# Mutating a minibinder against a YbaB/EbfC protein

The target is a nucleoid-associated protein of the YbaB/EbfC family, from unclassified Spirochaetota.

Target sequence: MKMNPLDLLKNLNIEELKKKSDEMVSRLKEITVTGEAGSGFVKVTINGEFTIISIEYEDNDFIRNDIPTFRDLIILAQNDAVAKMRQEIQRKFSTNLIPGLF

Starting binder: MDYLEQIERLMRRFRGFADPDELDRLRRAVREALEESPDPEGMFYLARIATLMFLFGGLPVEDAIEIIEEFLRRE

Folding the sequences together gives this model.
């Protein structure tokens, strides 16, 4: 089999190209992942544009008495979210973003 | 909205996903193709697909450039 996904793109008319292109962009924006730090003590959820959607955490005396550590856990959770998002974007692009071309 | 600007915004947002020199090569190829294309709307959609496949789909930069240039040649 010698067909590859981009050779198939050459046969799409402008409406089909628009639809596939718009779908890829829309799916990128709709992807969400959750990063964690502190064994799940802090969780950060982001979308495919790396916008933070939520920060969740256990509200207890630990965070109320150690703000620098809490800040660092948020940073670590965000970094974990970014790493997960990179993998999730690559997975979705390789399997489902161009279904008619594979 | 400017087609080139839309693709360049996408490239800037995700520039950490690719080698900077390869991304700049693709950016220049897209710029030239959009400027030369008699069908810039179709070229825009194709270039955006090729850019996304390069950034996230494992497509080598040379292949992304070639599909853009082949589309331009067919026009």
């Amino acid at each position: 089999m010698k067909m590859n996904p981009l050779d198939l793109l050459k046969n799409l008319n402008i409406e089909e190209l628009k639809k596939k292109s718009d779908e890829m962009v829309s799916r990128l924006k709709e992807i969400t992942v959750t990063g964690e730090a502190g064994s799940g003590f802090v969780k950060v959820t982001i979308n495919g544009e790396f916008t933070i959607i939520s920060i969740e955490y256990e509200d207890n005396d630990f965070i109320r008495n150690d703000i620098p550590t809490f800040r660092d856990l948020i940073i670590l959770a965000q970094n974990d979210a970014v790493a997960k998002m990179r993998q999730e974007i690559q997975r979705k692009f390789s399997t489902n973003l161009i279904p008619g071309l594979f | 909205m400017d087609y080139l600007e839309q693709i360049e915004r996408l490239m800037r947002r995700f520039r950490g996903f690719a080698d900077p020199d390869e991304l700049d090569r693709l950016r220049r190829a897209v710029r030239e193709a959009l400027e030369e294309s008699p069908d810039p709307e179709g070229m825009f959609y194709l270039a955006r697909i090729a850019t996304l496949m390069f950034l996230f789909g494992g497509l080598p930069v040379e292949d992304a450039i070639e599909i853009i240039e082949e589309f331009l040649r067919r026009e």

All structures and binding outcomes here are computational estimates, and none has been measured.

## Design 1: L52M

Does L52M reduce binding to the target?

Result: No, predicted binding increases, and this design becomes the parent for the next mutations. In the binder's third helix, Leu52 touches target Met24 and Phe93. Methionine keeps Met24 and trades Phe93 for target Val25. Its flexible, unbranched side chain may fit this hydrophobic patch more comfortably.

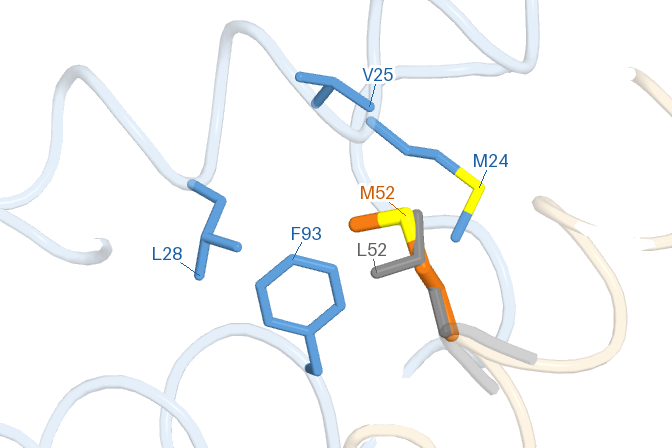
L52M, with the old side chain in gray, the new one in orange, and target Met24, Val25, Leu28 and Phe93 in blue. Throughout, dashed lines are the polar contacts of just the one model drawn; the text counts only contacts that most of the models share.

## Design 2: F14Y, F17L and Y45L

Would F14Y, F17L and Y45L make the design bind any differently from the parent?

Result: Yes, more weakly in the prediction. Binder Tyr14 gains a hydrogen bond to the backbone of target Gly48 but leaves Leu28. Binder Leu17 loses target Phe50 and Ile89, while Leu45 loses target Ile14 and Ser21. The leucines probably cover too little of the surface the rings occupied.

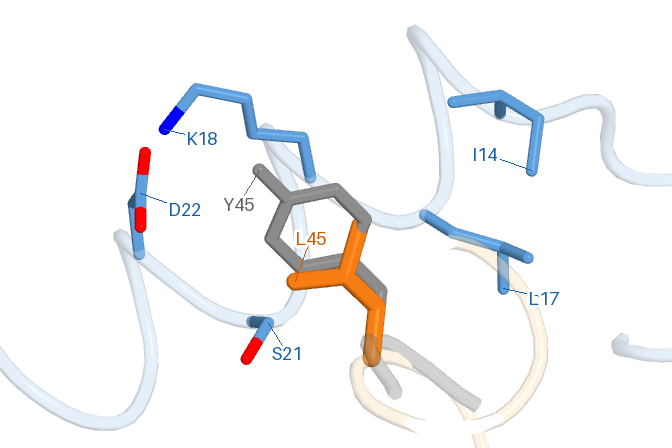
Y45L beside target Ile14, Leu17, Lys18 and Ser21.

## Design 3: G16Q, M52Y and F56W

Is the G16Q, M52Y and F56W variant predicted to strengthen or weaken binding?

Result: It is predicted to weaken it. Binder Tyr52 reaches target Leu28, but Trp56 gives up target Leu28 and Phe93 for Arg86. Binder Gln16 only grazes the surface. Two enlarged side chains a helical turn apart may crowd each other.

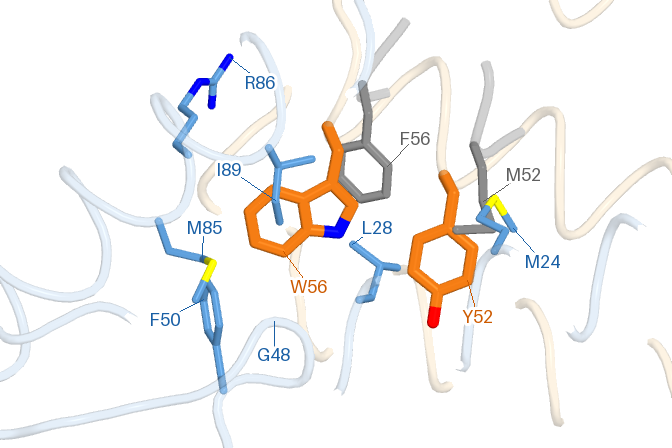
F56W and M52Y among target Met24, Leu28, Arg86 and Ile89.

## Design 4: F14L, F56A and D63M

Do F14L, F56A and D63M reduce binding?

Result: Yes, modelled binding drops. The binder shifts, its positions 14 and 56 both lose target Leu28, and Ala56 also loses target Phe93. Binder Met63 finds no lasting partner. Removing both rings likely leaves the hydrophobic center underfilled.

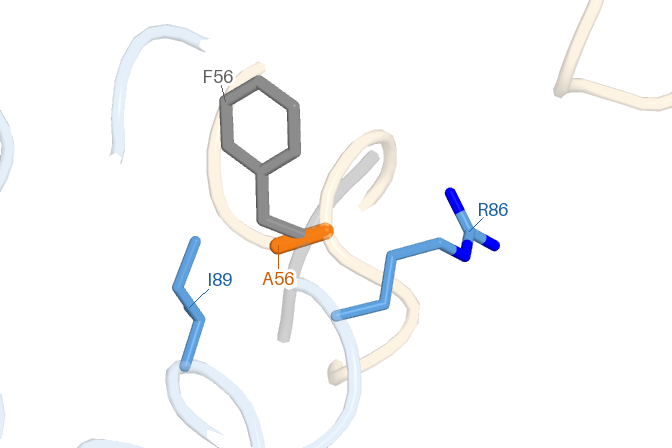
F56A near target Arg86 and Ile89, with the old binder overlaid on the new pose.

## Design 5: F14L, M53E and E70P

Would F14L, M53E and E70P change how well the design binds?

Result: Yes, it is predicted to bind far more weakly. Binder Glu53 hydrogen-bonds to the backbone of target Ile98, but puts a charge among nonpolar side chains. Binder Pro70 loses the salt bridge to target Lys10 and may distort the fourth helix, while Leu14 loses target Leu28. Any of these could contribute.

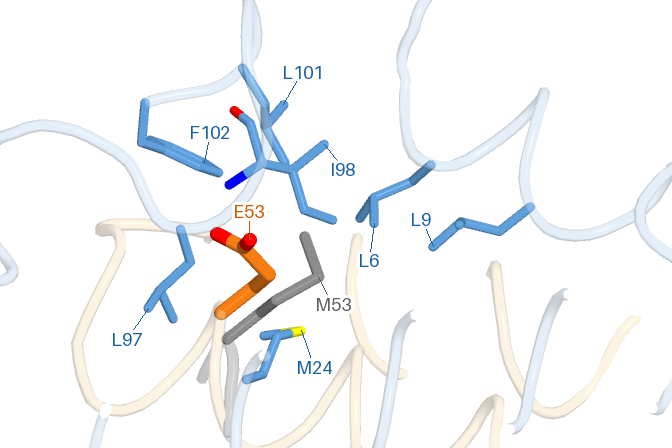
M53E amid target Leu6, Met24, Leu97, Ile98 and Phe102.

## Design 6: F56W, G57I and G58M

Are F56W, G57I and G58M expected to strengthen or weaken binding?

Result: They are expected to weaken it. Binder Trp56 hydrogen-bonds to the backbone of target Gly48, and Ile57 meets target Ile89 and Phe93. However, the binder shifts, and its first helix loses packing against target Leu28 and Ile89. The glycines may allow a loop shape that larger residues resist.

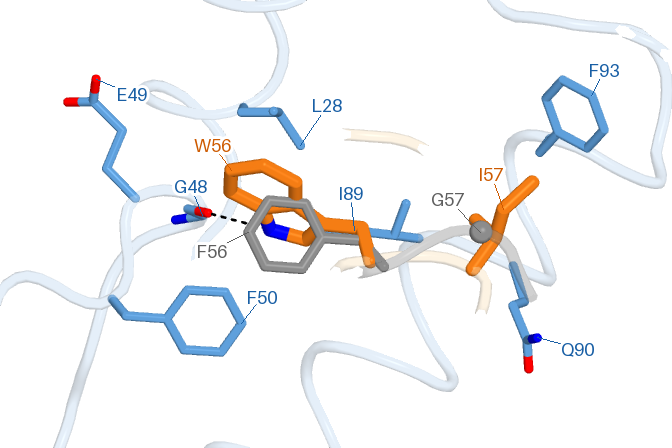
F56W and G57I near target Gly48, Phe50, Ile89 and Phe93, with the old binder overlaid on the new pose.

## Design 7: L59F

Does L59F reduce binding?

Result: No, predicted binding holds. Leu59, in a binder loop, only brushes target Leu6, whereas phenylalanine rests against both Pro5 and Leu6. The extra contact brings no clear benefit, so the parent keeps leucine.

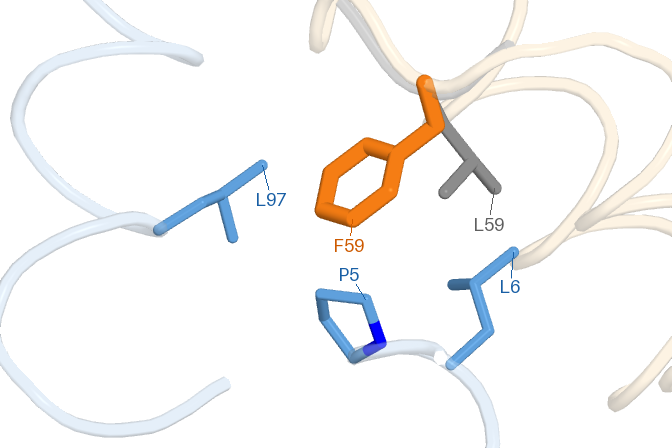
L59F next to target Pro5, Leu6 and Leu97.

## Design 8: D24E, P38R and G42A

Would D24E, P38R and G42A make the design bind differently?

Result: No, computed binding is essentially unchanged, and the parent stays. Binder positions 24 and 38 make no stable target contact before or after. Binder Ala42 sets a methyl group against target Ile14, apparently too small an addition to matter.

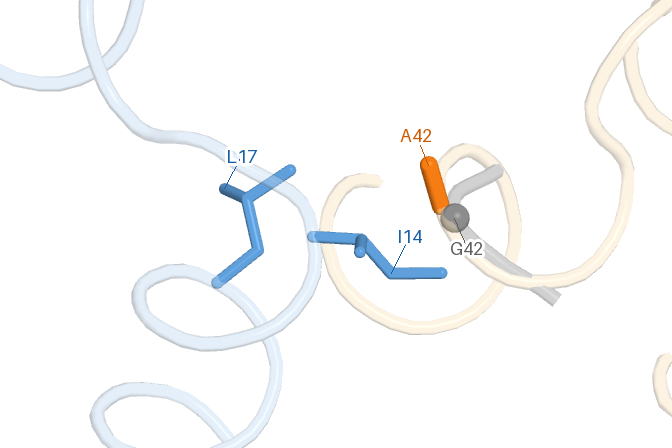
G42A beside target Ile14 and Leu17.

## Design 9: M53L

Is M53L predicted to strengthen or weaken binding?

Result: Neither, as predicted binding stays about the same. Binder Met53 lightly touches target Pro5, Leu9 and Met24, while leucine settles against Met24 and Phe102. Either hydrophobic side chain seems acceptable, and methionine remains.

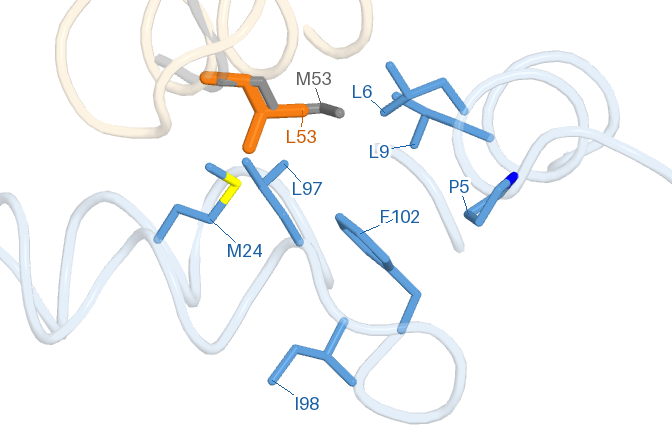
M53L among target Pro5, Leu9, Met24 and Phe102.

## Design 10: E70D

Does E70D reduce binding?

Result: No, modelled binding holds. Like the binder's Glu70, the shorter aspartate forms a salt bridge with target Lys10, suggesting that either length can deliver the charge. The parent keeps glutamate.

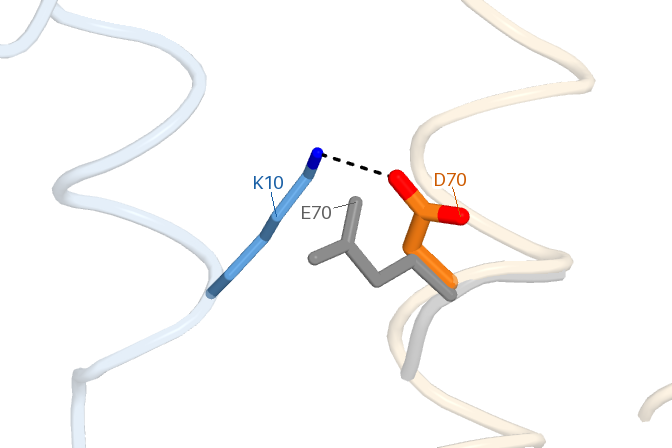
E70D facing target Lys10.

## Design 11: F14L

Would F14L alone leave the design binding differently from the parent?

Result: Yes, it is expected to bind more weakly. Binder Leu14 still reaches target Leu28 and Phe50, though neighboring Arg13 stops packing against target Glu49. Keeping the same partners is apparently not enough, and a broad ring probably fills this space better.

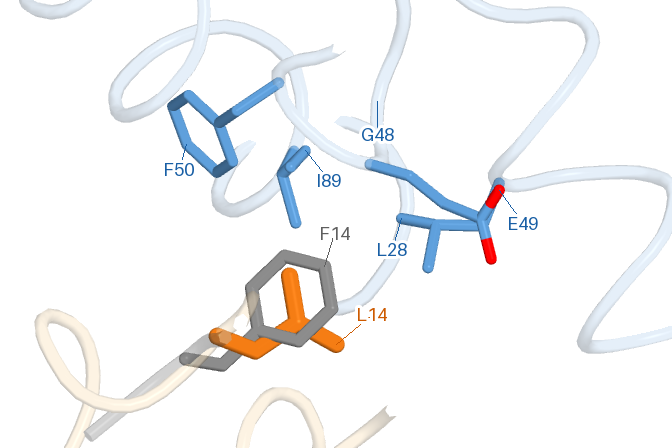
F14L near target Leu28, Glu49 and Phe50.

## Design 12: Y45Q

Is Y45Q predicted to strengthen or weaken binding?

Result: It is predicted to weaken it. Binder Tyr45 lies along target Ile14, Leu17, Lys18 and Ser21. Glutamine hydrogen-bonds to Ser21 but loses Ile14, and that polar contact seems a poor substitute for the ring's coverage.

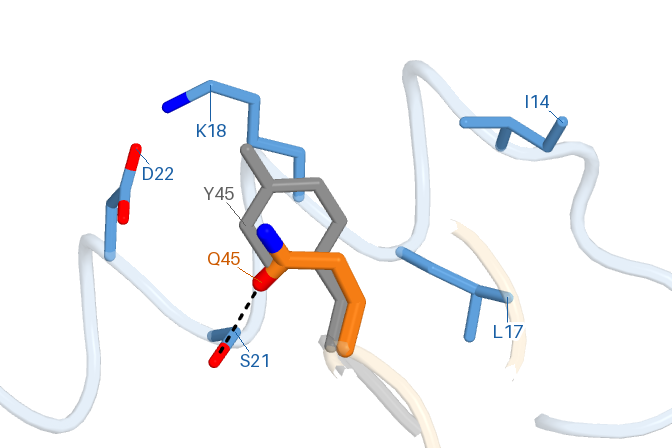
Y45Q against target Ile14, Leu17, Lys18 and Ser21.

## Design 13: R13F, F17Y and E41D

Do R13F, F17Y and E41D reduce binding?

Result: Yes, predicted binding falls sharply. Binder Phe13 touches target Phe50 but forfeits the salt bridge to Glu49. Binder Tyr17 loses target Phe50 and Ile89, perhaps because its hydroxyl suits them poorly, and Asp41 falls short of target Ile14. The individual costs cannot be separated.

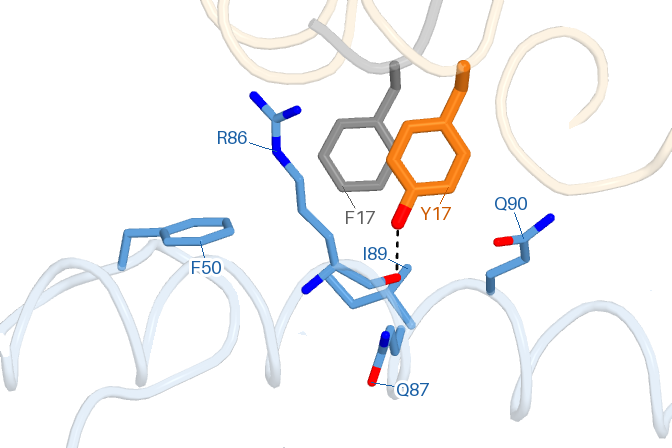
F17Y near target Phe50, Arg86 and Ile89.

## Design 14: F17V, M52F and L59Y

Would F17V, M52F and L59Y alter binding?

Result: Yes, computed binding is weaker. Binder Phe52 adds target Leu28, and Tyr59 reaches target Lys2 and Pro5. Binder Val17, however, lets go of target Phe50, Arg86 and Ile89, a loss that plausibly outweighs those gains.

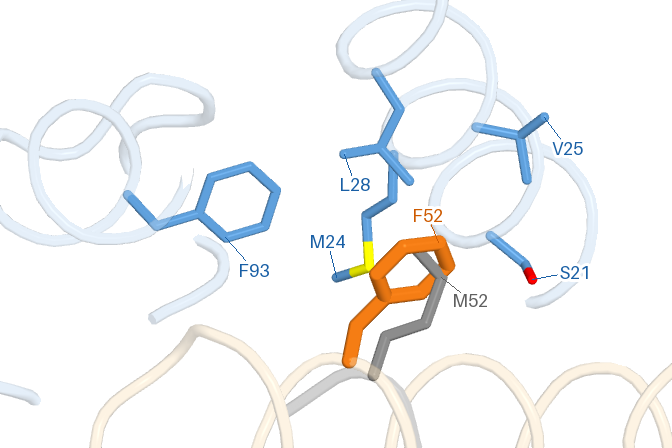
M52F beside target Met24, Val25 and Leu28.

## Design 15: I49V, F56W and F71Y

Are I49V, F56W and F71Y expected to strengthen or weaken binding?

Result: They are expected to weaken it. Trimming binder Ile49 to valine loses target Leu9, Lys20 and Met24, and binder Tyr71 leaves target Leu17. Binder Trp56 keeps the old ring's partners and adds target Met24, apparently without making up the difference.

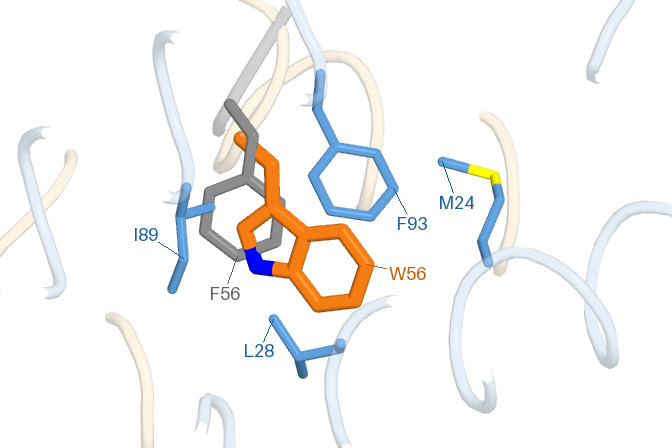
F56W among target Met24, Leu28, Ile89 and Phe93.

## Design 16: D39E

Does D39E reduce binding?

Result: No, it holds steady in the prediction. The longer glutamate turns a glancing contact between this binder loop and target Ile14 into a fuller one. That seems to add little, and the mutation is not kept.

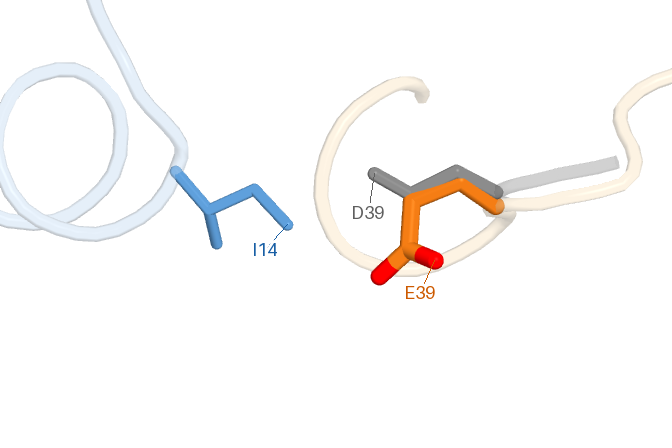
D39E next to target Ile14.

## Design 17: F14Y, G16D and D21E

Would F14Y, G16D and D21E make the design bind differently from the parent?

Result: Yes, it is predicted to bind more strongly, and all three join L52M in the new parent. Binder Tyr14 retains target Leu28 and Phe50 while hydrogen-bonding to the backbone of Gly48. Binder Asp16 gains a backbone hydrogen bond with target Arg86, and Glu21 makes no lasting target contact. Adding polar bonds while preserving the ring's packing may explain the gain, though no single mutation can claim it. F14Y also appears in design 2, where predicted binding falls as other rings are removed.

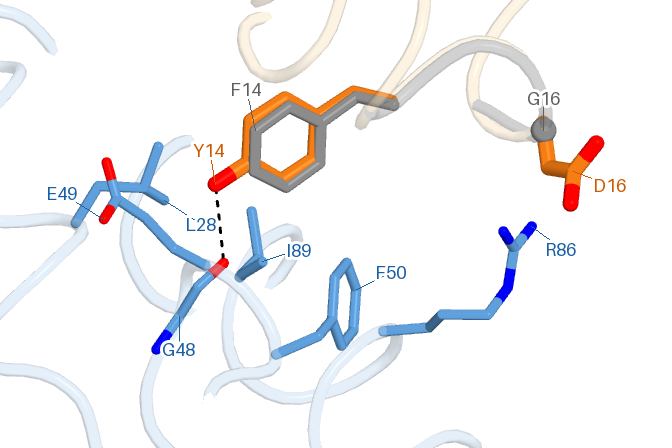
F14Y and G16D near target Leu28, Gly48, Phe50 and Arg86.

## Design 18: L46M, R48Q and D63E

Is the L46M, R48Q and D63E variant predicted to strengthen or weaken binding?

Result: Neither, as predicted binding roughly matches the parent, which stays. Binder Met46 keeps target Leu9 and Leu17, and Glu63 has no steady target partner. Binder Gln48 retains the hydrogen bond to target Ser21 but loses Val25 and the salt bridge to Asp22. The contacts do not explain why those losses are tolerated.

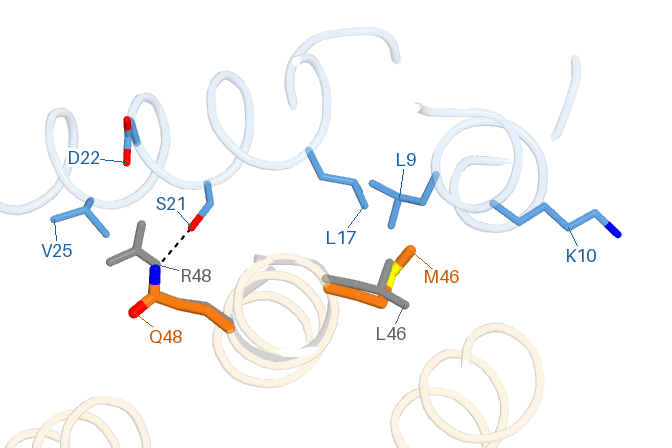
R48Q and L46M beside target Leu9, Leu17, Ser21, Asp22 and Val25.

## The final design: F14Y, G16D, D21E and L52M

Design 17 is the best overall, with predicted binding far stronger than the starting binder's.

Final sequence: MDYLEQIERLMRRYRDFADPEELDRLRRAVREALEESPDPEGMFYLARIATMMFLFGGLPVEDAIEIIEEFLRRE

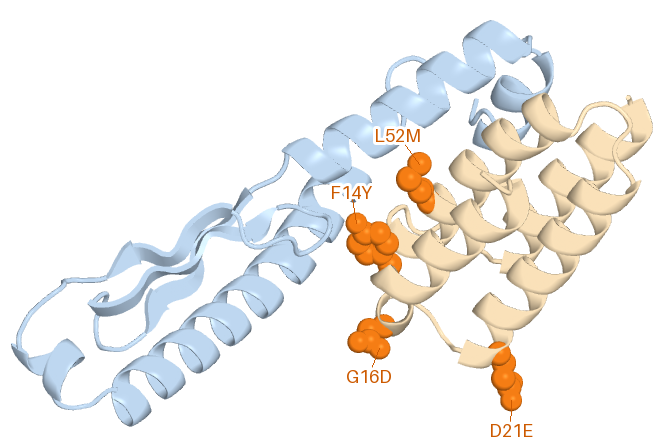
The final complex, with the target in pale blue, the binder in pale orange, and the side chains from F14Y, G16D, D21E and L52M as orange spheres.

## What this target wants from a binder

The predictions favor a well-filled hydrophobic interface built on aromatic rings. On the binder, that means Tyr14 against target Leu28 and Phe50, Phe17 against target Arg86 and Ile89, Tyr45 along target Ile14 to Ser21, and Phe56 against target Leu28, Ile89 and Phe93. Between them, binder Ile49 and flexible Met52 cover target Met24, while binder position 53 accepts methionine or leucine.

Around this core, the favored design hydrogen-bonds to target Gly48 and Arg86 through its Tyr14 and Asp16. It also pairs its Arg13 with target Glu49, and an acid at position 70 with target Lys10.

The predictions argue against replacing the rings at binder positions 14 and 45 with smaller side chains. With less certainty, because the mutations come in groups, they also disfavor shrinking positions 17, 49 or 56, removing Arg13, or placing tryptophan at 56, a ring at 52, a charge at 53 or proline at 70.